The target was the uncharacterized protein YvdQ from Bacillus subtilis.

Target sequence: MGILSGNPQDEPMHYGEVFGLWSYVMAGNKMVGNYQMLLNHVGDDDLKKLLRESIEKCQDEIKQVSTILKENGVALPPASPEPPTADLNDIPPGARFLDPDVAASAAAENAAGLVTCSKMMGQSIREDIAMMFGQFHMSKAATGAKYLRLLKNKGWLIPPPLHLQKHHEA

Starting minibinder sequence: SEEGTVDEVTKAEVTDAFGNEIEMFLLVLETKKGKRRILSAQEEAELIKDPKLFKKNMKLYAKAYLEAGEITKAEYDTLMEYLNQ

All structures and changes in binding described here were predicted by computation, and none was measured.

## Step 1: Positions 15, 78 and 79

The first binder substitutions were Thr15 to Ile, Thr78 to Trp and Leu79 to Phe. Thr15, in strand 1, had no steady target contact. In helix 3, Thr78 touched target Met26, and Leu79 lay against target Phe19, Trp22, Ser23 and Met26.

Predicted affinity was higher, and the variant became the current lead. In a shifted pose, Trp78 reached target Met26 and Pro78, Phe79 kept target Phe19 and Trp22, and Ile15 made no steady contact. The rings may have suited this nonpolar patch, but no substitution was tested alone.

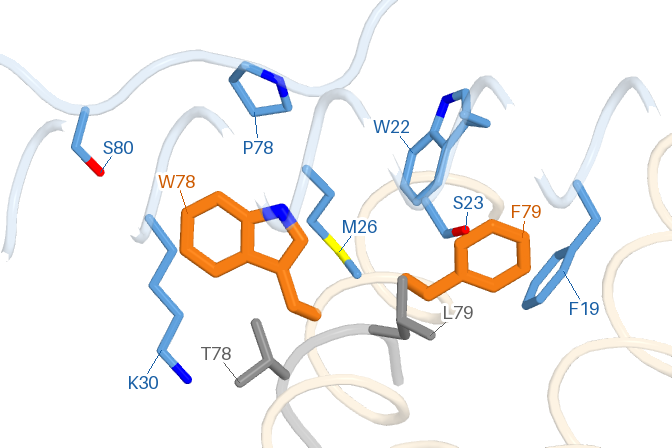
Leu79 to Phe and Thr78 to Trp near target Phe19, Trp22, Met26 and Pro78, with old side chains gray, new ones orange and target residues blue. Dashes in these pictures mark polar contacts in a single prediction; the text goes by what most predictions agree on, which may be fewer bonds.

## Step 2: Positions 45, 54 and 61

This step combined Ala45 to Tyr in helix 1 with Phe54 to Leu and Tyr61 to Gln in helix 2. On the target, Ala45 had touched Pro12 and His14; Phe54, Val18 and Val74; and Tyr61, Tyr15, Gly16 and Phe19.

The calculation strongly disfavored the variant, and it was discarded. It could not be placed confidently on the target. Removing two aromatic rings while crowding a small site plausibly spoiled the fit.

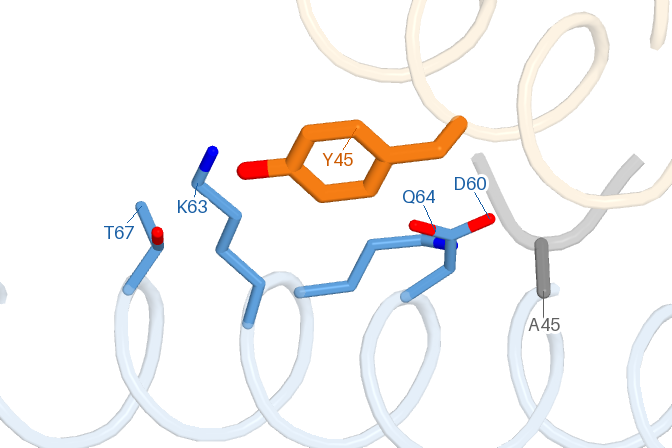
Ala45 to Tyr, with the old binder laid onto the new pose, near target Asp60, Lys63, Gln64 and Thr67.

## Step 3: Positions 41, 42, 44 and 79

Helix 1 received Ala41 to Tyr, Gln42 to Tyr and Glu44 to Thr, alongside Phe79 to Leu. Ala41 had contacted target His14 and Ile125, and Gln42 had grazed the latter. Glu44 had rested on target His14 and Tyr15, hydrogen-bonding to the Tyr15 backbone, while Phe79 met target Phe19 and Trp22.

Predicted affinity was much lower, so the current lead stood. No reliable pose emerged, although threonine may have been too short to keep the glutamate's hydrogen bond.

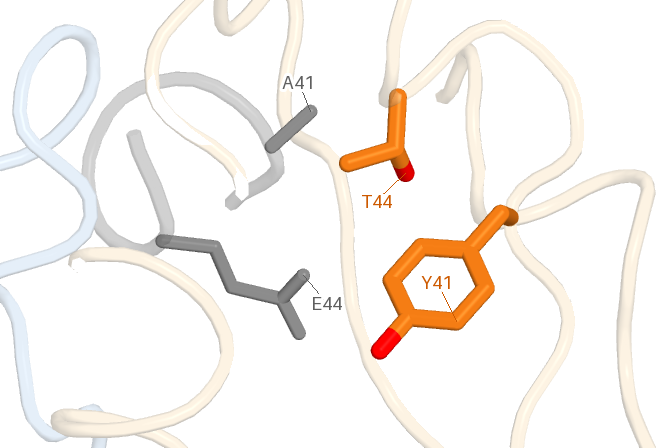
Glu44 to Thr and Ala41 to Tyr, with the old binder laid onto the new pose and no target residue close enough to draw.

## Step 4: Positions 46, 62, 78 and 79

The substitutions were Glu46 to Lys, Ala62 to Ser, Trp78 to Met and Phe79 to Arg. Glu46, in helix 1, lacked a steady target partner, and Ala62, in helix 2, touched target Phe19. Trp78 and Phe79 together covered target Phe19, Trp22, Met26 and Pro78.

By the model, this variant was less likely to bind, and it was dropped. Its placement was uncertain. Putting a charged arginine at a largely nonpolar patch was one possible cost.

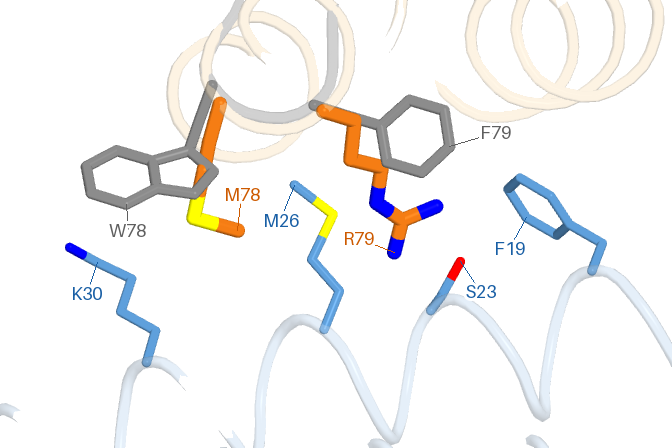
Trp78 to Met and Phe79 to Arg, with the old binder laid onto the new pose, near target Phe19, Ser23, Met26 and Lys30.

## Step 5: Positions 24, 61 and 78

Next came Met24 to Ala in strand 2, Tyr61 to Met and Trp78 to Thr. Met24 had touched target Gln123, Tyr61 had covered target Tyr15, Gly16 and Phe19, and Trp78 had met target Met26 and Pro78.

The variant was far inferior by the score and was set aside. The model found no convincing pose, perhaps because three separate contact sites lost bulk at once.

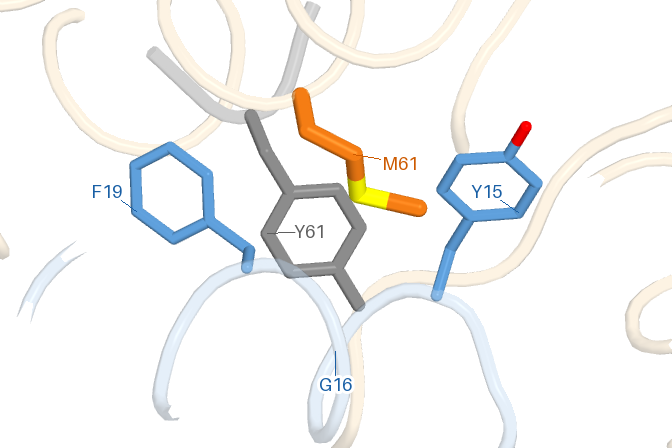
Tyr61 to Met beside target Tyr15, Gly16 and Phe19.

## Step 6: Positions 62 and 78

Ala62 to Ser was paired with Trp78 to Thr. The alanine had sat against target Phe19, and the tryptophan against target Met26 and Pro78.

This design was predicted to bind more tightly and became the current lead. Both new residues kept those partners. Binder Glu44 gained a hydrogen bond to target His14, while binder Tyr82 lost one to the backbone of target Ala75. A large ring at position 78 thus seemed unnecessary, though the contacts did not clearly explain the gain.

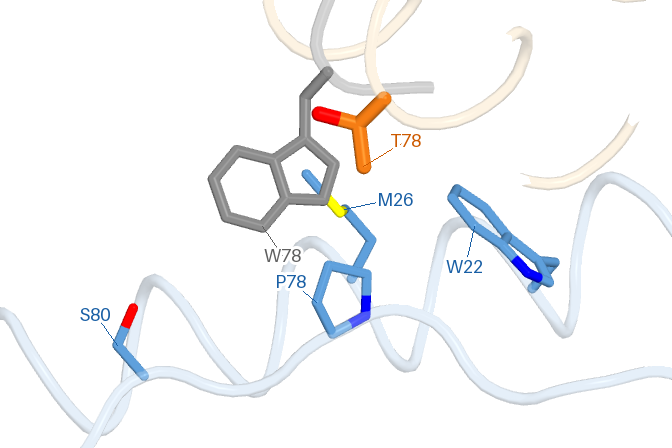
Trp78 to Thr beside target Trp22, Met26, Pro78 and Ser80.

## Step 7: Positions 41, 78 and 79

This variant carried Ala41 to Arg, Thr78 to Ala and Phe79 to Tyr. The old residues had touched, respectively, target His14 and Ile125, Met26 and Pro78, and Phe19 and Trp22.

Predicted affinity was essentially unchanged, and the current lead was retained. Arg41 added hydrogen bonds to the backbone of target Gln123 and Gly122, and Tyr79 kept both aromatic partners, but Ala78 only brushed target Trp22 and Met26. New polar contacts may have offset lost packing.

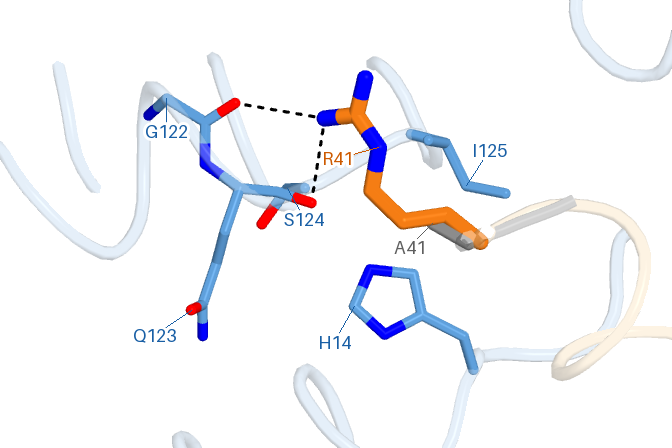
Ala41 to Arg near target His14, Gly122, Gln123 and Ile125.

## Step 8: Positions 42 and 61

Gln42 to Tyr was combined with Tyr61 to Met. Gln42 had scarcely reached target Ile125, while Tyr61 lay against target Tyr15 and Gly16.

The pair was predicted to bind much more weakly and was not kept. With no trustworthy pose, the cause remained unclear, though this lead may have depended on the ring at position 61.

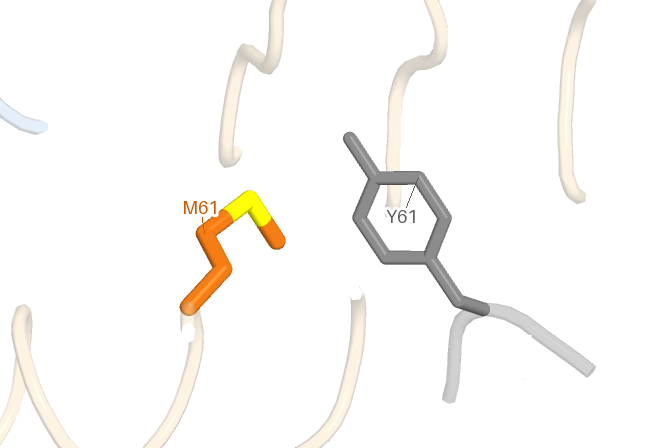
Tyr61 to Met, with the old binder laid onto the new pose and no target residue close enough to draw.

## Step 9: Positions 42, 48, 61 and 79

Gln42 to Tyr and Tyr61 to Met were joined by Ile48 to Ala and Phe79 to Gln. Gln42 and Tyr61 had the contacts just described. Ile48, in helix 1, had touched target Met13 and Tyr15, its backbone hydrogen-bonding to the latter, and Phe79 had met target Phe19 and Trp22.

The calculation disfavored the combination, leaving the current lead in place. The pose shifted, with Tyr42 on target Pro12, Ala48 on target Tyr15 and Val18, and Met61 on target Tyr15 and Phe19. Gln79 contacted target Phe19, Trp22 and Met26 and hydrogen-bonded to Ser23. Helix 1 lost contacts with target His14 and Ile125, which may have outweighed these additions.

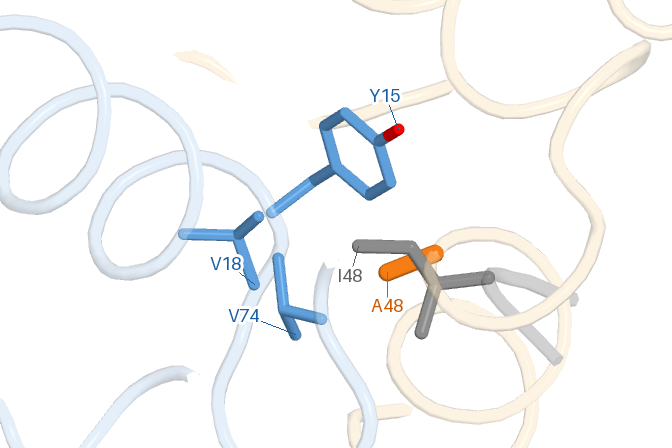
Ile48 to Ala, with the old binder laid onto the new pose, near target Tyr15, Val18 and Val74.

## Step 10: Positions 26, 41, 48 and 79

Here Ile48 to Ala and Phe79 to Gln came with Leu26 to Arg and Ala41 to Arg. Leu26, in strand 2, had no steady contact. Ala41 had touched target His14 and Ile125, Ile48 target Met13 and Tyr15, and Phe79 target Phe19 and Trp22.

Predicted affinity was much higher, and all four substitutions entered the current lead. In a shifted pose, Arg41 lay along target Glu11, Pro12 and His14, forming a salt bridge to Glu11 and a hydrogen bond to the Pro12 backbone. Arg26 grazed target His14, and Ala48 and Gln79 repeated their step 9 contacts. Binder Ala17 also gained a backbone-to-backbone hydrogen bond with target Ser124.

Arg41 had brought no net gain in step 7, nor had Ala48 and Gln79 in step 9. The combination probably mattered, perhaps by seating the binder where arginine could reach the target's glutamate.

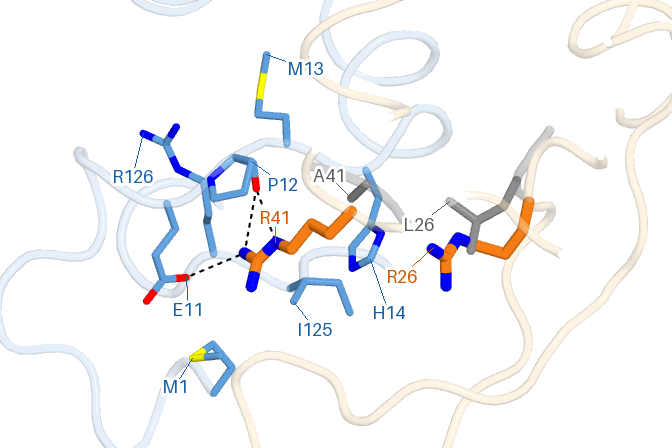
Ala41 to Arg and Leu26 to Arg, with the old binder laid onto the new pose, near target Glu11, Pro12, His14 and Ile125.

## Step 11: Positions 17, 58 and 61

Ala17 to Asn, in a loop, accompanied Met58 to Ala and Tyr61 to Ile in helix 2. Ala17 had bonded to target Ser124 and touched Glu127. Met58 had contacted target Tyr15, Phe19 and Trp22, and Tyr61 target Tyr15, Gly16 and Phe19.

The model rated this variant far less likely to bind, and it was rejected. Asn17 hydrogen-bonded to the backbone of target Ile125 instead of Ser124. Ala58 kept only target Phe19, and Ile61 lost target Gly16. Thinner packing on the target's aromatic residues and the altered loop could both have contributed.

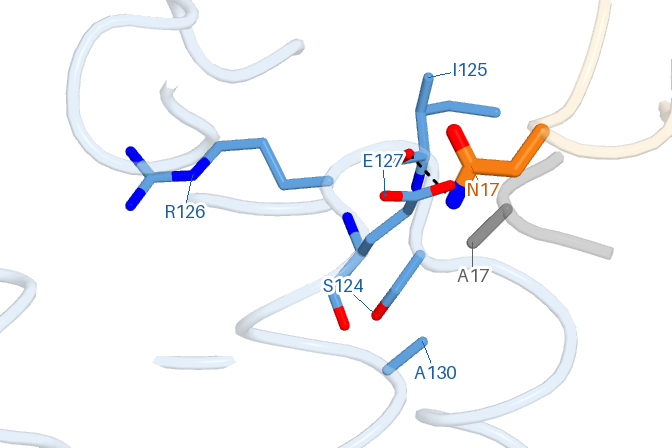
Ala17 to Asn near target Ser124, Ile125 and Glu127.

## Step 12: Positions 42 and 61

Gln42 to Tyr and Tyr61 to Met were now applied to the lead from step 10. There, Gln42 skimmed target Pro12, and Tyr61 covered target Tyr15, Gly16 and Phe19.

The variant was about level by the score and was not adopted. Tyr42 settled against target Pro12, while Met61 kept target Tyr15 and Phe19. The same pair had been strongly disfavored in step 8, so the contacts gained since may have made the tyrosine at position 61 less critical.

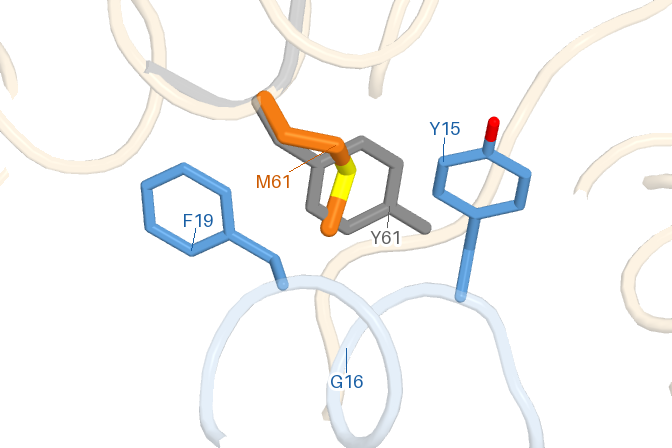
Tyr61 to Met near target Tyr15, Gly16 and Phe19.

## Step 13: Positions 17, 18 and 82

The loop took Ala17 to Phe and Phe18 to Tyr, and helix 3 took Tyr82 to Val. Ala17 had engaged target Ser124 and Glu127, Phe18 target Met121 and Ala130, and Tyr82 target Trp22, Met26 and Pro78.

Binding was predicted to be weaker, and the current lead stayed. Phe17 preserved the backbone bond and added target Ala130 and Met131, but Tyr18 made only glancing contact with target Met121. Val82 kept the same partners. The added hydroxyl at position 18 may have suited its nonpolar site poorly, and valine probably covered less surface.

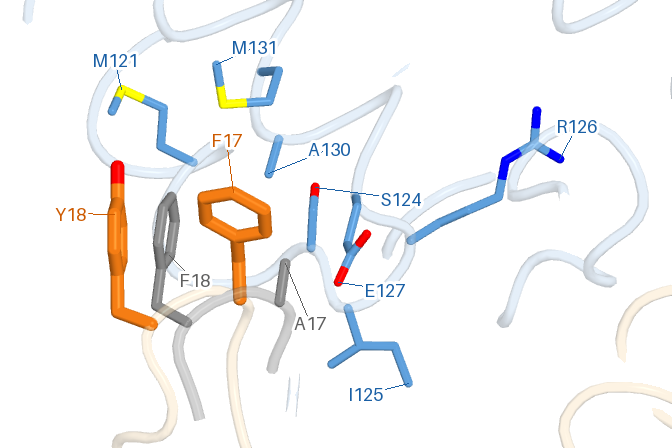
Ala17 to Phe and Phe18 to Tyr near target Met121, Ser124, Glu127, Ala130 and Met131.

## Step 14: Positions 16 and 41

Asp16 to Asn, in strand 1, was paired with Arg41 to Ile. Asp16 had lightly touched target Gly122, Ser124 and Ile125. Arg41 had bonded to target Glu11 and Pro12 and rested on His14.

The calculation heavily disfavored this pair, and it was abandoned. Ile41 still touched target Pro12 and His14 but offered neither salt bridge nor hydrogen bond. Asn16 had no steady contact, and binder Ala17 lost target Ser124 and Glu127. This suggested that arginine's polar contacts mattered in this pose, although Asn16 may have shared the blame.

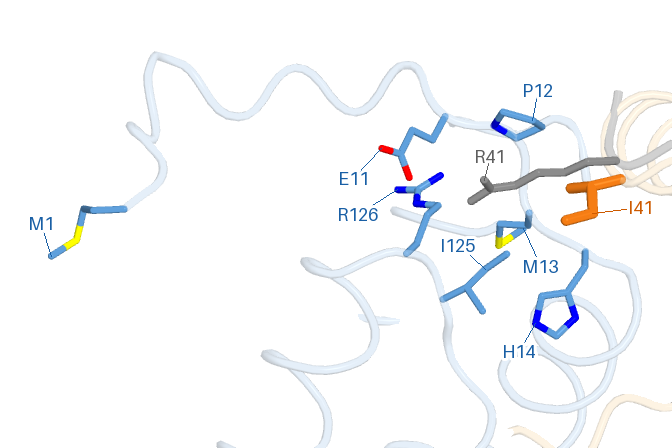
Arg41 to Ile near target Glu11, Pro12 and His14.

## Step 15: Positions 15 and 42

The substitutions were Ile15 to Thr and Gln42 to Tyr. The old residues had only brushed target Ile125 and Pro12, respectively.

Predicted affinity hardly moved, so neither was carried forward. Thr15 still grazed target Ile125, and Tyr42 leaned on target Pro12. Binder Ala17 lost its bond to target Ser124, possibly offset by new contacts elsewhere. Both substituted positions appeared tolerant, as is common at an interface's edge.

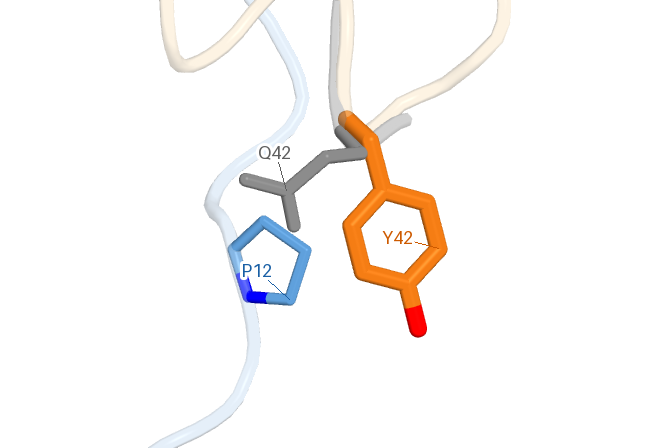
Gln42 to Tyr beside target Pro12.

## Step 16: Positions 17, 26 and 57

This step brought Ala17 to Pro, Arg26 to Leu and Asn57 to Val. Ala17 had engaged target Ser124 and Glu127, Arg26 had grazed target His14, and Asn57, in helix 2, had touched target Tyr15.

The result was far inferior by the score and was discarded. Pro17 touched only target Ile125, Leu26 had no steady contact, and Val57 stayed on target Tyr15. Binder Phe18 lost target Met121 and Ala130. Proline restricts the backbone and lacks an amide hydrogen, so it may have disturbed the whole loop.

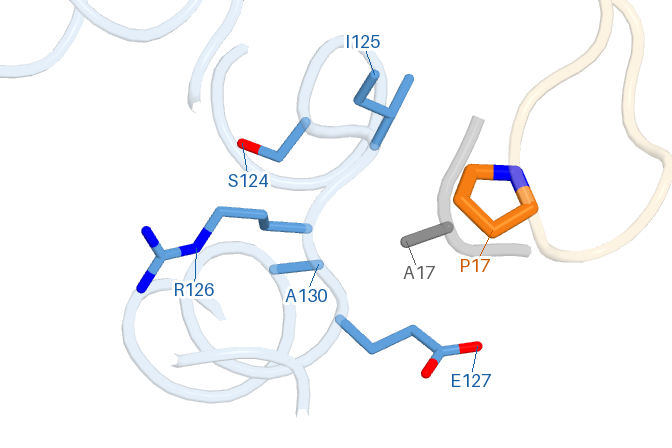
Ala17 to Pro near target Ser124, Ile125, Glu127 and Ala130.

## What the predictions favored

The best design came from step 10 and was predicted to bind far more tightly than the start, with a confidently modelled interface. It carried Thr15 to Ile, Leu26 to Arg, Ala41 to Arg, Ile48 to Ala, Ala62 to Ser and Leu79 to Gln.

Final sequence: SEEGTVDEVTKAEVIDAFGNEIEMFRLVLETKKGKRRILSRQEEAELAKDPKLFKKNMKLYSKAYLEAGEITKAEYDTQMEYLNQ

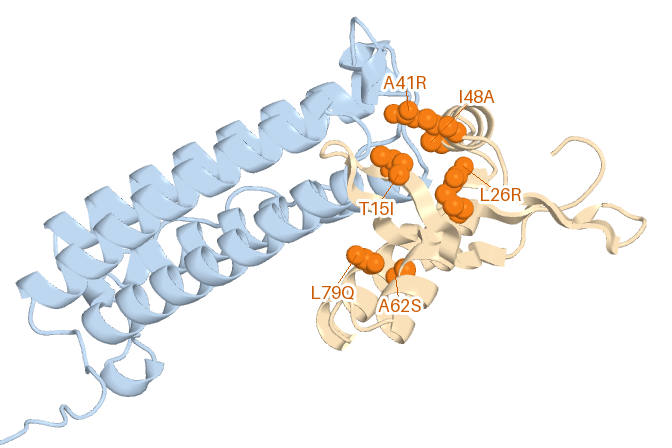
The final complex, with the target pale blue, the binder pale orange and side chains that differ from the start as orange spheres.

The predictions favored covering target Tyr15, Phe19, Trp22 and Met26 with large nonpolar or aromatic side chains, supplied by binder Phe54, Met58, Tyr61, Tyr65, Tyr82 and Leu83. Threonine sufficed at position 78. Around this core, they favored a combination of small Ala48, Gln79 hydrogen-bonding to target Ser23, and long, positive Arg41 reaching target Glu11, with Arg26 at the edge. The binder's loop fared best with Ala17 against target Ser124 and Phe18 on target Met121 and Ala130.

The warnings all came from combined substitutions. The predictions argued against shrinking several core residues together, placing arginine at 79, replacing Arg41 with a nonpolar residue, or putting proline, asparagine or extra bulk in the loop. Positions 15 and 42 looked permissive in the final pose, while methionine at 61 was tolerated only once the surrounding contacts were in place.